A helical minibinder against 5-hydroxyisourate hydrolase

The starting design was a 65-residue minibinder that laid two helices across the strands and loops of its target, 5-hydroxyisourate hydrolase. Every structure and binding outcome described here was computed rather than measured.

Target sequence: MNDLRSPITTHVLDTALGCPAAGVPVTLYSVSGVDLDAGEPTWELLGKGTTNADGRVTDLIKPGSLSAGVHRIRFDTAVYFEQVETPEFFYPWAEIVFLVSETSAHYHVPLLLNPFGYSTYRGS

Starting binder: HMTAAERQRGYLRALAYLASKLEEALEEGDSEEAEELAREYREFSEVLVQVFRADIAAARRREQQ

The two are predicted to dock like this:
Amino acid sequence: MNDLRSPITTHVLDTALGCPAAGVPVTLYSVSGVDLDAGEPTWELLGKGTTNADGRVTDLIKPGSLSAGVHRIRFDTAVYFEQVETPEFFYPWAEIVFLVSETSAHYHVPLLLNPFGYSTYRGS
Amino acid sequence: HMTAAERQRGYLRALAYLASKLEEALEEGDSEEAEELAREYREFSEVLVQVFRADIAAARRREQQ
């Protein structure tokens, strides 16, 4: 059962309205190299999705496709805030960079989101 | 901007949402989903404690000015 889901998952909860945040576009990347002229990582797109009615994305990447290394998950939070007609918000998007060290593990990276703050943690 | 009270209410409502989903999973006999929701509830509540502590500390600093 669990081996049929994405090895990287997320859950977005709106901590201002007190509900799941449905309709948040989510994009996942991994580091593919370093741009020596800019001194910055280069990123490979691994997958994307949109949070469902429960605020979850469970199909970001295929089962068995997890590679070790630095990953970045991006939440297009402005799309969400405009959808729910939030009059003022601080984050056009939020990005969380995290390490994957065990390719057989599951990584849950949730976002607790409000217009002027957010939190994340490694879930289980 | 949100007041501390509004932020606290939003966090409590989000936590109540998780609790209601956990109750649904238990009623349906979906033990795997129930375990996942219980873990999320615990982890979310730990974040909530940190937010409440920060809000209380900020209020005390304002009272001392």

The binder's leading loop placed H1 against target F116 and M2 against target A16 and N114. Along its first helix, Y11 met target T15, R13 and A14 covered target G18, and Y17 and L18 rested on target L13. Binder Y17 and K21 also made polar contacts with target D54. On the second helix, E36 and E40 paired with target arginines, E43 held the end of the target chain, and F44 and V47 gathered around target L112. Each step swapped residues in the best design so far.

With A14G installed in the first step, the binder was predicted to be inferior to the start. The alanine, on the first helix, had rested against target G18, and the variant could not be placed reliably. Glycine removes a methyl group and tends to loosen helices, either of which might explain the loss.

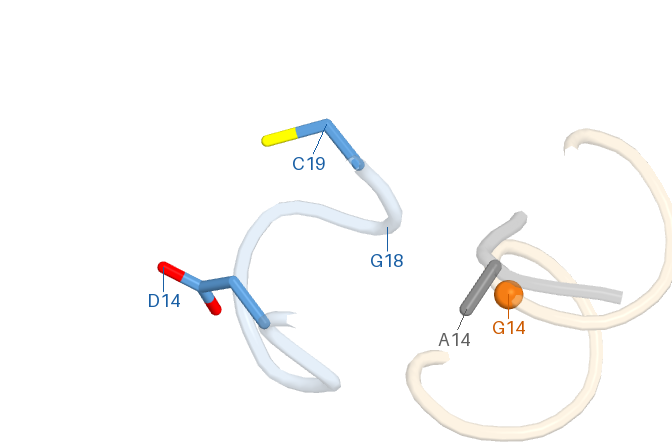
Binder swap A14G near target D14, G18 and C19, with the old side chain in gray, the new one in orange and target residues in blue. The close-ups each come from a single predicted structure, whose polar contacts are dashed; the text follows the consensus of the predictions, so the two can differ.

V47I was flagged as likely to make little difference to affinity. Isoleucine lay against target L112 and Y121 just as valine had, so this second-helix site apparently had room for another carbon but gained nothing from it. Valine stayed.

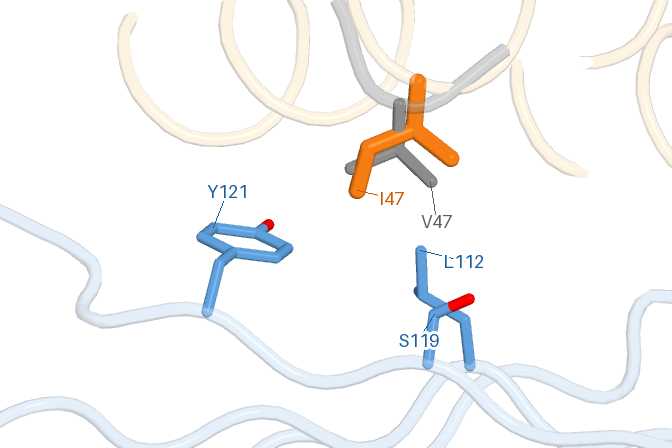
Binder swap V47I beside target L112, S119 and Y121.

What L18Y/V47S did was reduce predicted binding. Binder L18 had touched target L13, and binder V47 had touched target L112 and Y121; the variant had no dependable pose. Both swaps brought hydroxyl groups to nonpolar contacts, a plausible cost, though their effects could not be separated.

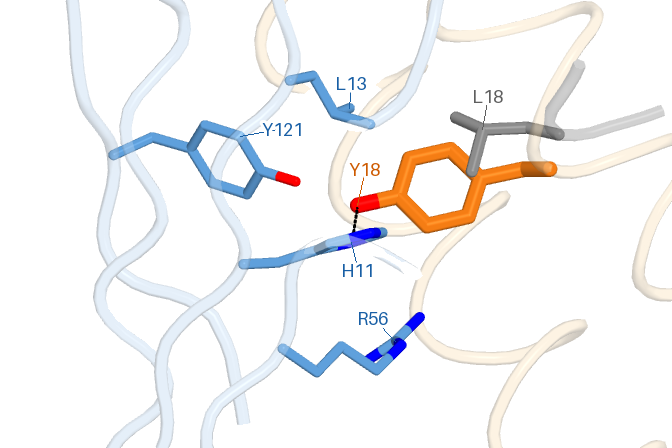
Binder swap L18Y with target H11, L13, R56 and Y121.

Where A14T was made, modelled affinity was roughly preserved. In place of alanine's contact with target G18, threonine met target L13 and hydrogen-bonded to the backbone of target D14. Meanwhile binder Y17 lost its hydrogen bond to target D54. Gain and loss may have cancelled, and the swap was not kept.

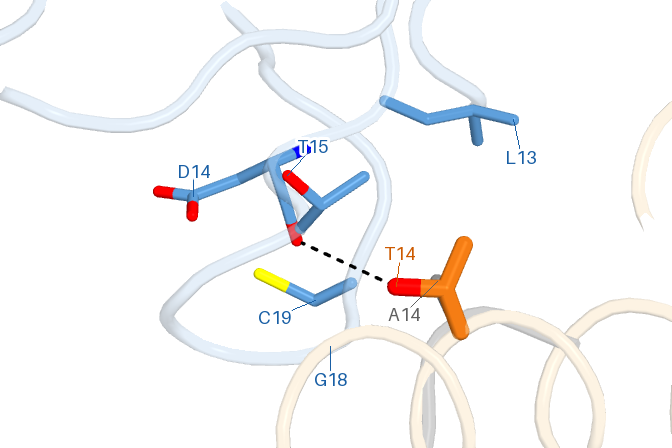
Binder swap A14T among target L13, D14, T15 and G18.

With L18W in place, the design was expected to be a poorer binder. Leucine's contact with target L13 gave way to an uncertain placement of the whole binder. Together with the earlier tyrosine variant, this suggested that a large aromatic ring fitted badly here.

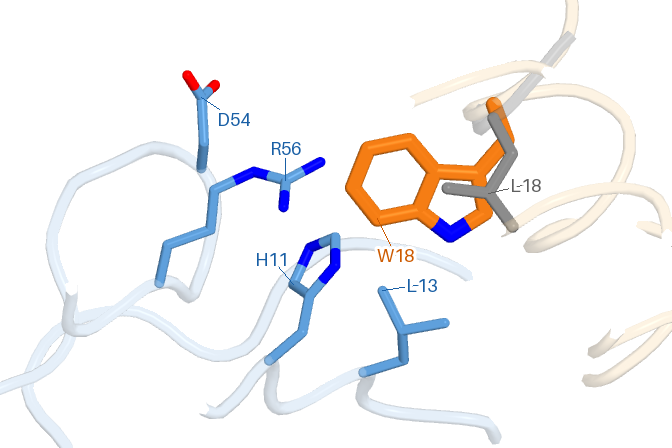
Binder swap L18W near target H11, L13, D54 and R56.

Y17R/E32H was flagged for a predicted loss of affinity, and the starting design remained the best so far. Binder Y17 had lain across target L13 and P20 while hydrogen-bonding to target D54, whereas E32, on the second helix, only grazed target N2. No trustworthy pose emerged. Losing the ring seemed the likelier cause, but neither swap was tested alone.

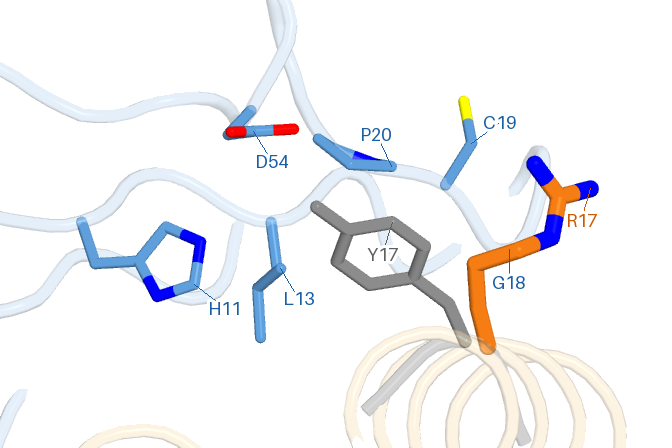
Binder swap Y17R with target L13, P20 and D54.

The effect of R13E/L37D was to boost predicted binding, and this variant became the best design so far. The contacts did little to explain it: binder position 13 still lay on target G18, position 37 still only brushed target R56, and binder E40 lost its hydrogen bond to target H108. Both swaps made the binder more negative, which may have suited a site bearing target R5 and R56, but neither could be credited separately.

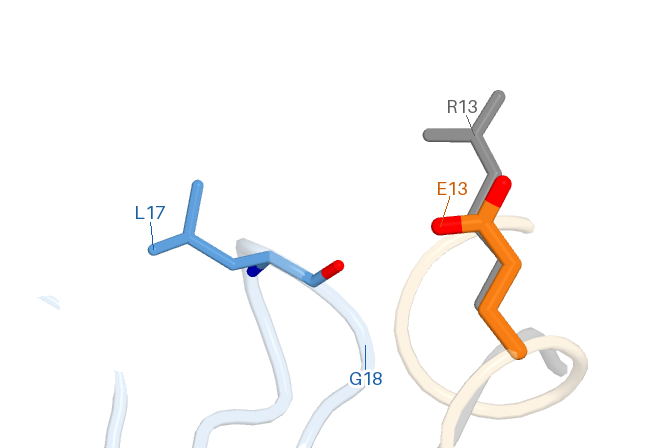
Binder swap R13E beside target L17 and G18.

Where A14G was made on this new background, computed affinity fell steeply. Alanine had again been resting on target G18, and again the glycine variant found no reliable placement. Since threonine had been tolerated, the position seemed to need at least a small side chain.

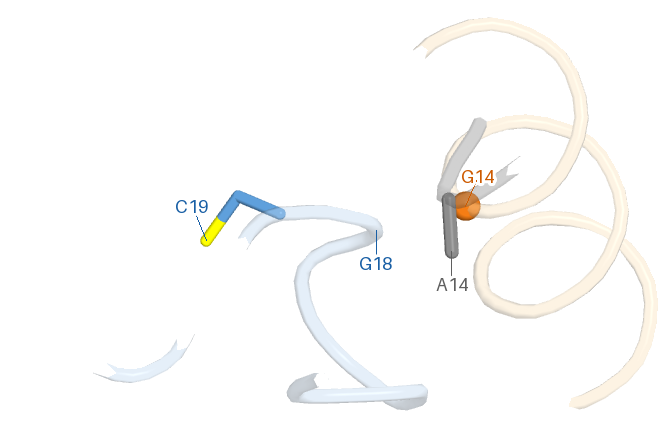
Binder swap A14G beside target G18 and C19.

With E36K/D37A installed, the binder was predicted to be far inferior. On the second helix, E36 had formed a salt bridge with target R5, and D37 had sat at the edge of target R56. The variant's pose was unresolved. Removing both acids and adding a lysine probably turned attraction to these arginines into repulsion.

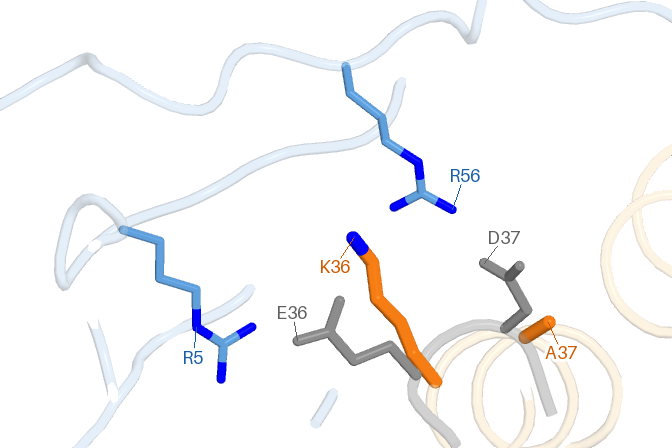
Binder swaps E36K/D37A with target R5 and R56.

G10E was flagged for a large predicted loss of affinity. This first-helix glycine had skimmed the target loop at T15, A16 and G18, and the glutamate variant could not be seated with confidence. Such light contact may have meant that the helix passed too close to leave room for a side chain.

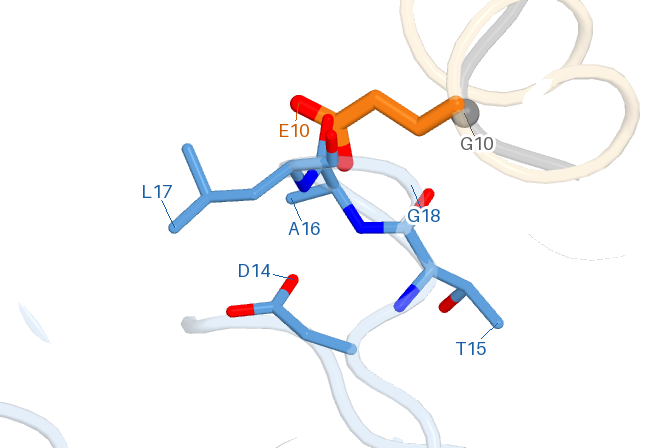
Binder swap G10E, laid onto the earlier design's pose, with target T15, A16 and G18.

What R9M/E13P did was sharply reduce modelled binding. Binder R9 had only grazed target A16, while binder E13 had rested on target G18; no dependable arrangement replaced these contacts. Proline cannot donate a backbone hydrogen bond and may have distorted the first helix, although a contribution from methionine could not be excluded.

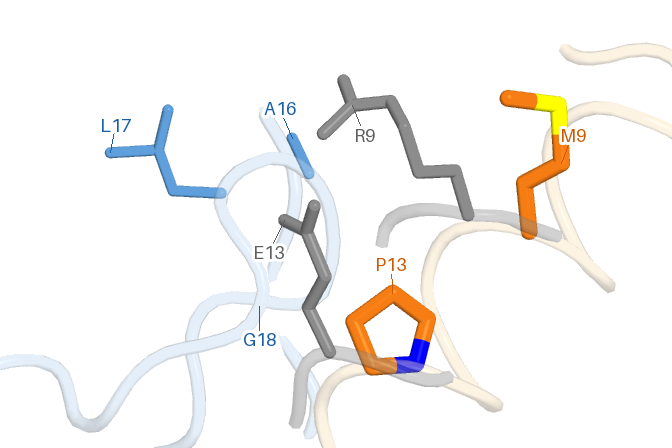
Binder swaps R9M/E13P near target A16, L17 and G18.

Where E43R was made, expected affinity dropped a long way. The glutamate, on the second helix, had lain against target Y121 and G123 and hydrogen-bonded to both backbone and side chain of target S124. The variant had no settled pose. Arginine, longer and a donor rather than an acceptor, presumably could not reproduce that hold on the chain's end.

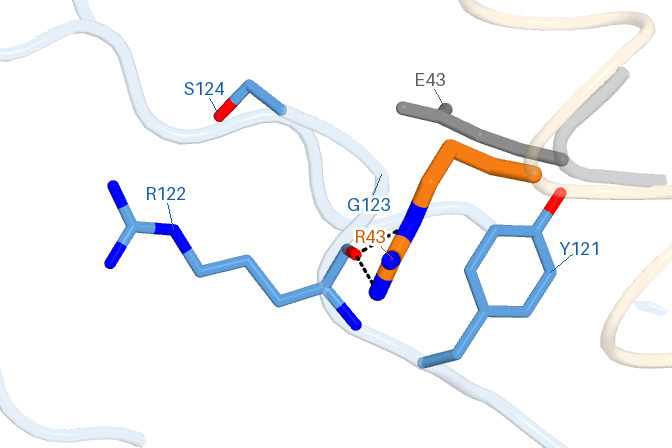
Binder swap E43R with target Y121, R122, G123 and S124.

With E40K in place, the design came out as a much poorer binder in the prediction. Binder E40 had touched and hydrogen-bonded to target H11 while forming a salt bridge with target R56. The lysine variant could not be positioned reliably, probably because it offered positive charge where the target favored an acid.

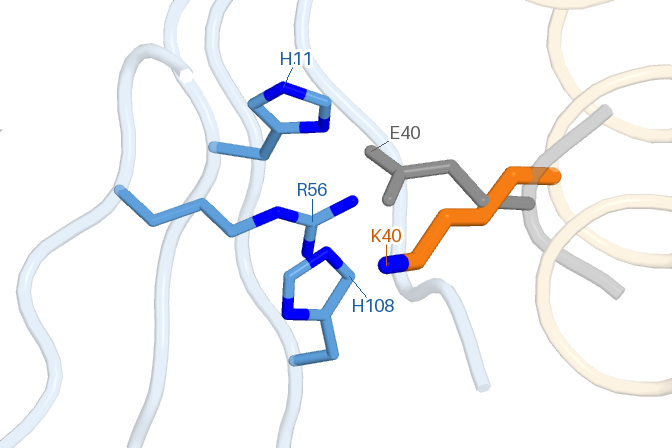
Binder swap E40K among target H11, R56 and H108.

G10A was flagged for a steep fall in predicted affinity. Glycine's glancing approach to target T15, A16 and G18 again gave way to an uncertain pose. Alanine is uncharged and usually stabilizes helices, so the result pointed to crowding: even a methyl group appeared to be too much.

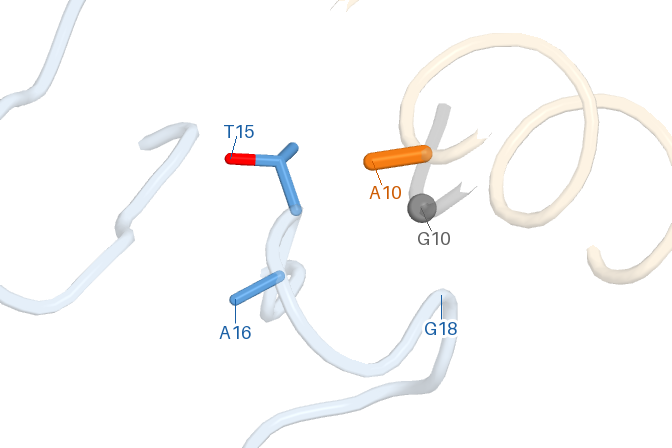
Binder swap G10A beside target T15, A16 and G18.

The effect of R7P/K21E was to weaken computed binding. Proline gave up the faint contact of binder R7 with target T15. Farther along the first helix, K21 had paired with target D54; glutamate bridged to target R56 instead but sat close to the like charge of that aspartate. Binder E43 also lost contact with target Y121, and binder V47 with target L112. Repulsion, a disturbed helix or both may have outweighed the new salt bridge.

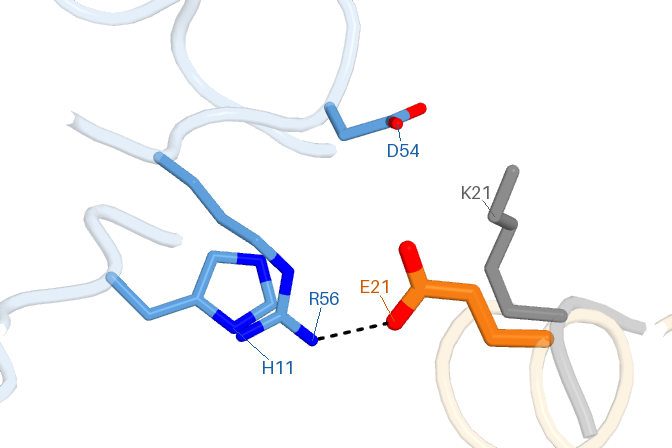
Binder swap K21E with target H11, D54 and R56.

Where F44Y/V47F was made, predicted affinity held about level, and the pair was not adopted. Binder position 44 kept target L112 but traded target L13 and T15 for Y121, while position 47 added target S119 to its contacts. Elsewhere, binder A14 left target G18, binder E43 left target Y121, and binder R39 approached the like-charged target R5. The larger side chains seemed to redistribute contact without improving it.

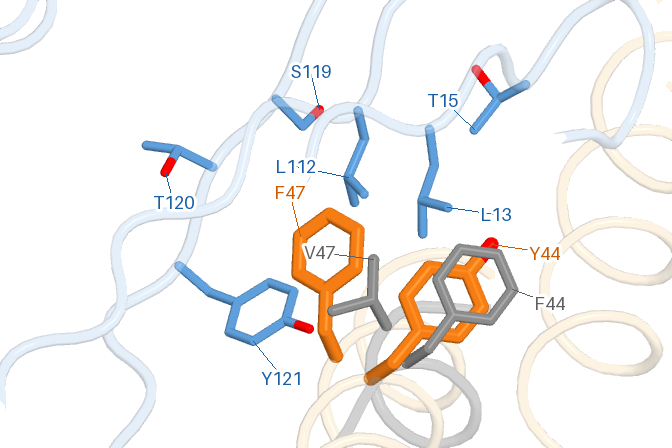
Binder swaps F44Y/V47F among target L13, T15, L112, S119 and Y121.

With G10M/Y11N installed, the binder was expected to be far weaker. Binder G10 had skirted the target loop and binder Y11 had leaned on its T15; the variant yielded no credible placement. Crowding by methionine would fit the other results at position 10, though losing the tyrosine ring may also have mattered.

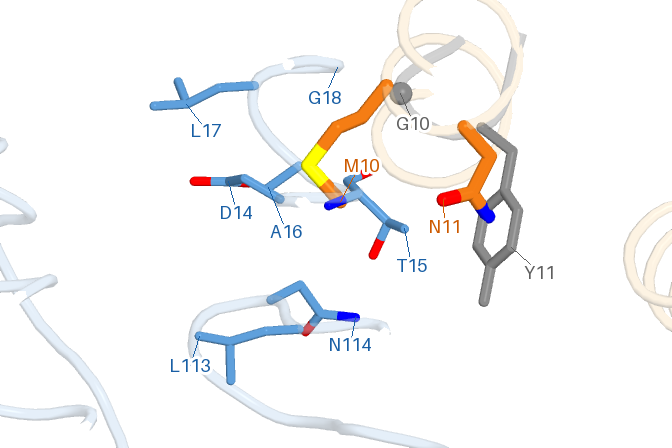
Binder swaps G10M/Y11N, laid onto the earlier design's pose, near target T15, A16, G18 and N114.

F44M was flagged for a large predicted gain in affinity and was carried into the best design so far. Phenylalanine had touched target L13, T15 and L112; methionine kept both leucines and reached target H11 in place of T15. Binder H1 gained a backbone hydrogen bond to target E88, the backbones of binder Y11 and target T15 became hydrogen-bonded, and binder A14 met target L13. In exchange, binder M2 left target N114, and binder Y17 stopped hydrogen-bonding to target D54. The flexible, unbranched side chain may have let the whole binder settle better than the rigid ring had allowed.

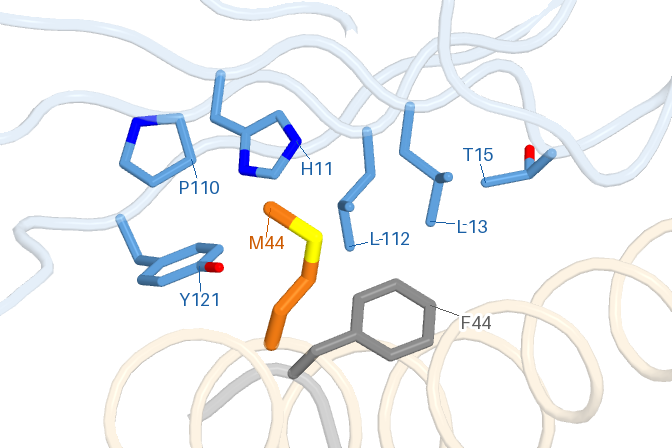
Binder swap F44M among target H11, L13, T15 and L112.

What R7H/Y11F did was greatly reduce predicted binding, and the pair was dropped. On the first helix, histidine brushed target N114 as well as T15, and phenylalanine kept tyrosine's contacts with target T15 while adding target L112. Binder M2 regained target N114, and binder Y17 and K21 bonded to target D54. However, binder H1, A14 and E40 lost contacts with target E88, L13 and H108, respectively. This partly reversed the rearrangement seen with F44M, but the contacts did not clearly explain so large a loss.

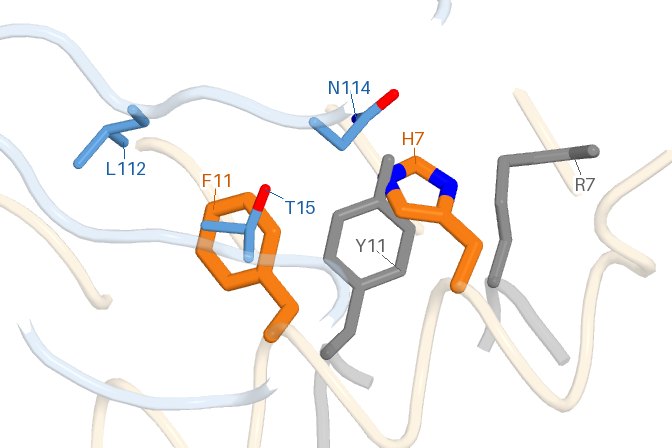
Binder swaps R7H/Y11F near target T15, L112 and N114.

The best design overall carried R13E/L37D/F44M. It had a confidently modelled interface and was predicted to bind far better than the start.

Final binder: HMTAAERQRGYLEALAYLASKLEEALEEGDSEEAEEDAREYREMSEVLVQVFRADIAAARRREQQ

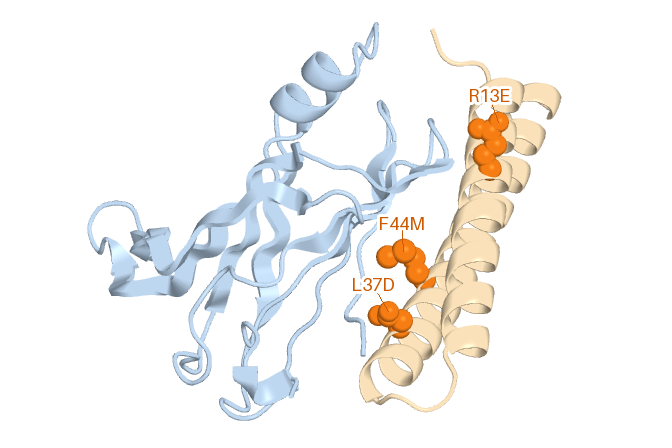
The whole final complex, with the target in pale blue, the binder in pale orange and the side chains that differ from the start as orange spheres.

Along the binder's first helix, the predictions favored a close fit to the target loop: glycine at position 10, a small side chain such as alanine at 14, and Y11 against target T15. Binder Y17 and L18 covered target L13. Variants with any tested side chain at 10, glycine at 14 or a large aromatic at 18 fared worse, as did both pairs that put proline in this helix.

On the second helix, the predictions favored acids beside a nonpolar patch. In the final model, binder D37 and E40 paired with target R56, E40 also bonded to target H11 and H108, binder E36 bonded to target N2, and binder E43 held target S124. Binder Y41 added contacts with target H11 and R56. The acids at binder positions 13 and 37 were favored as a pair, while variants with positive charge at 36, 40 or 43 were strongly disfavored. Around target L112, binder M44, V47 and L48 supplied the nonpolar surface. Position 47 accepted larger hydrophobic residues without evident benefit, and at position 44 the predictions clearly preferred flexible methionine to an aromatic ring.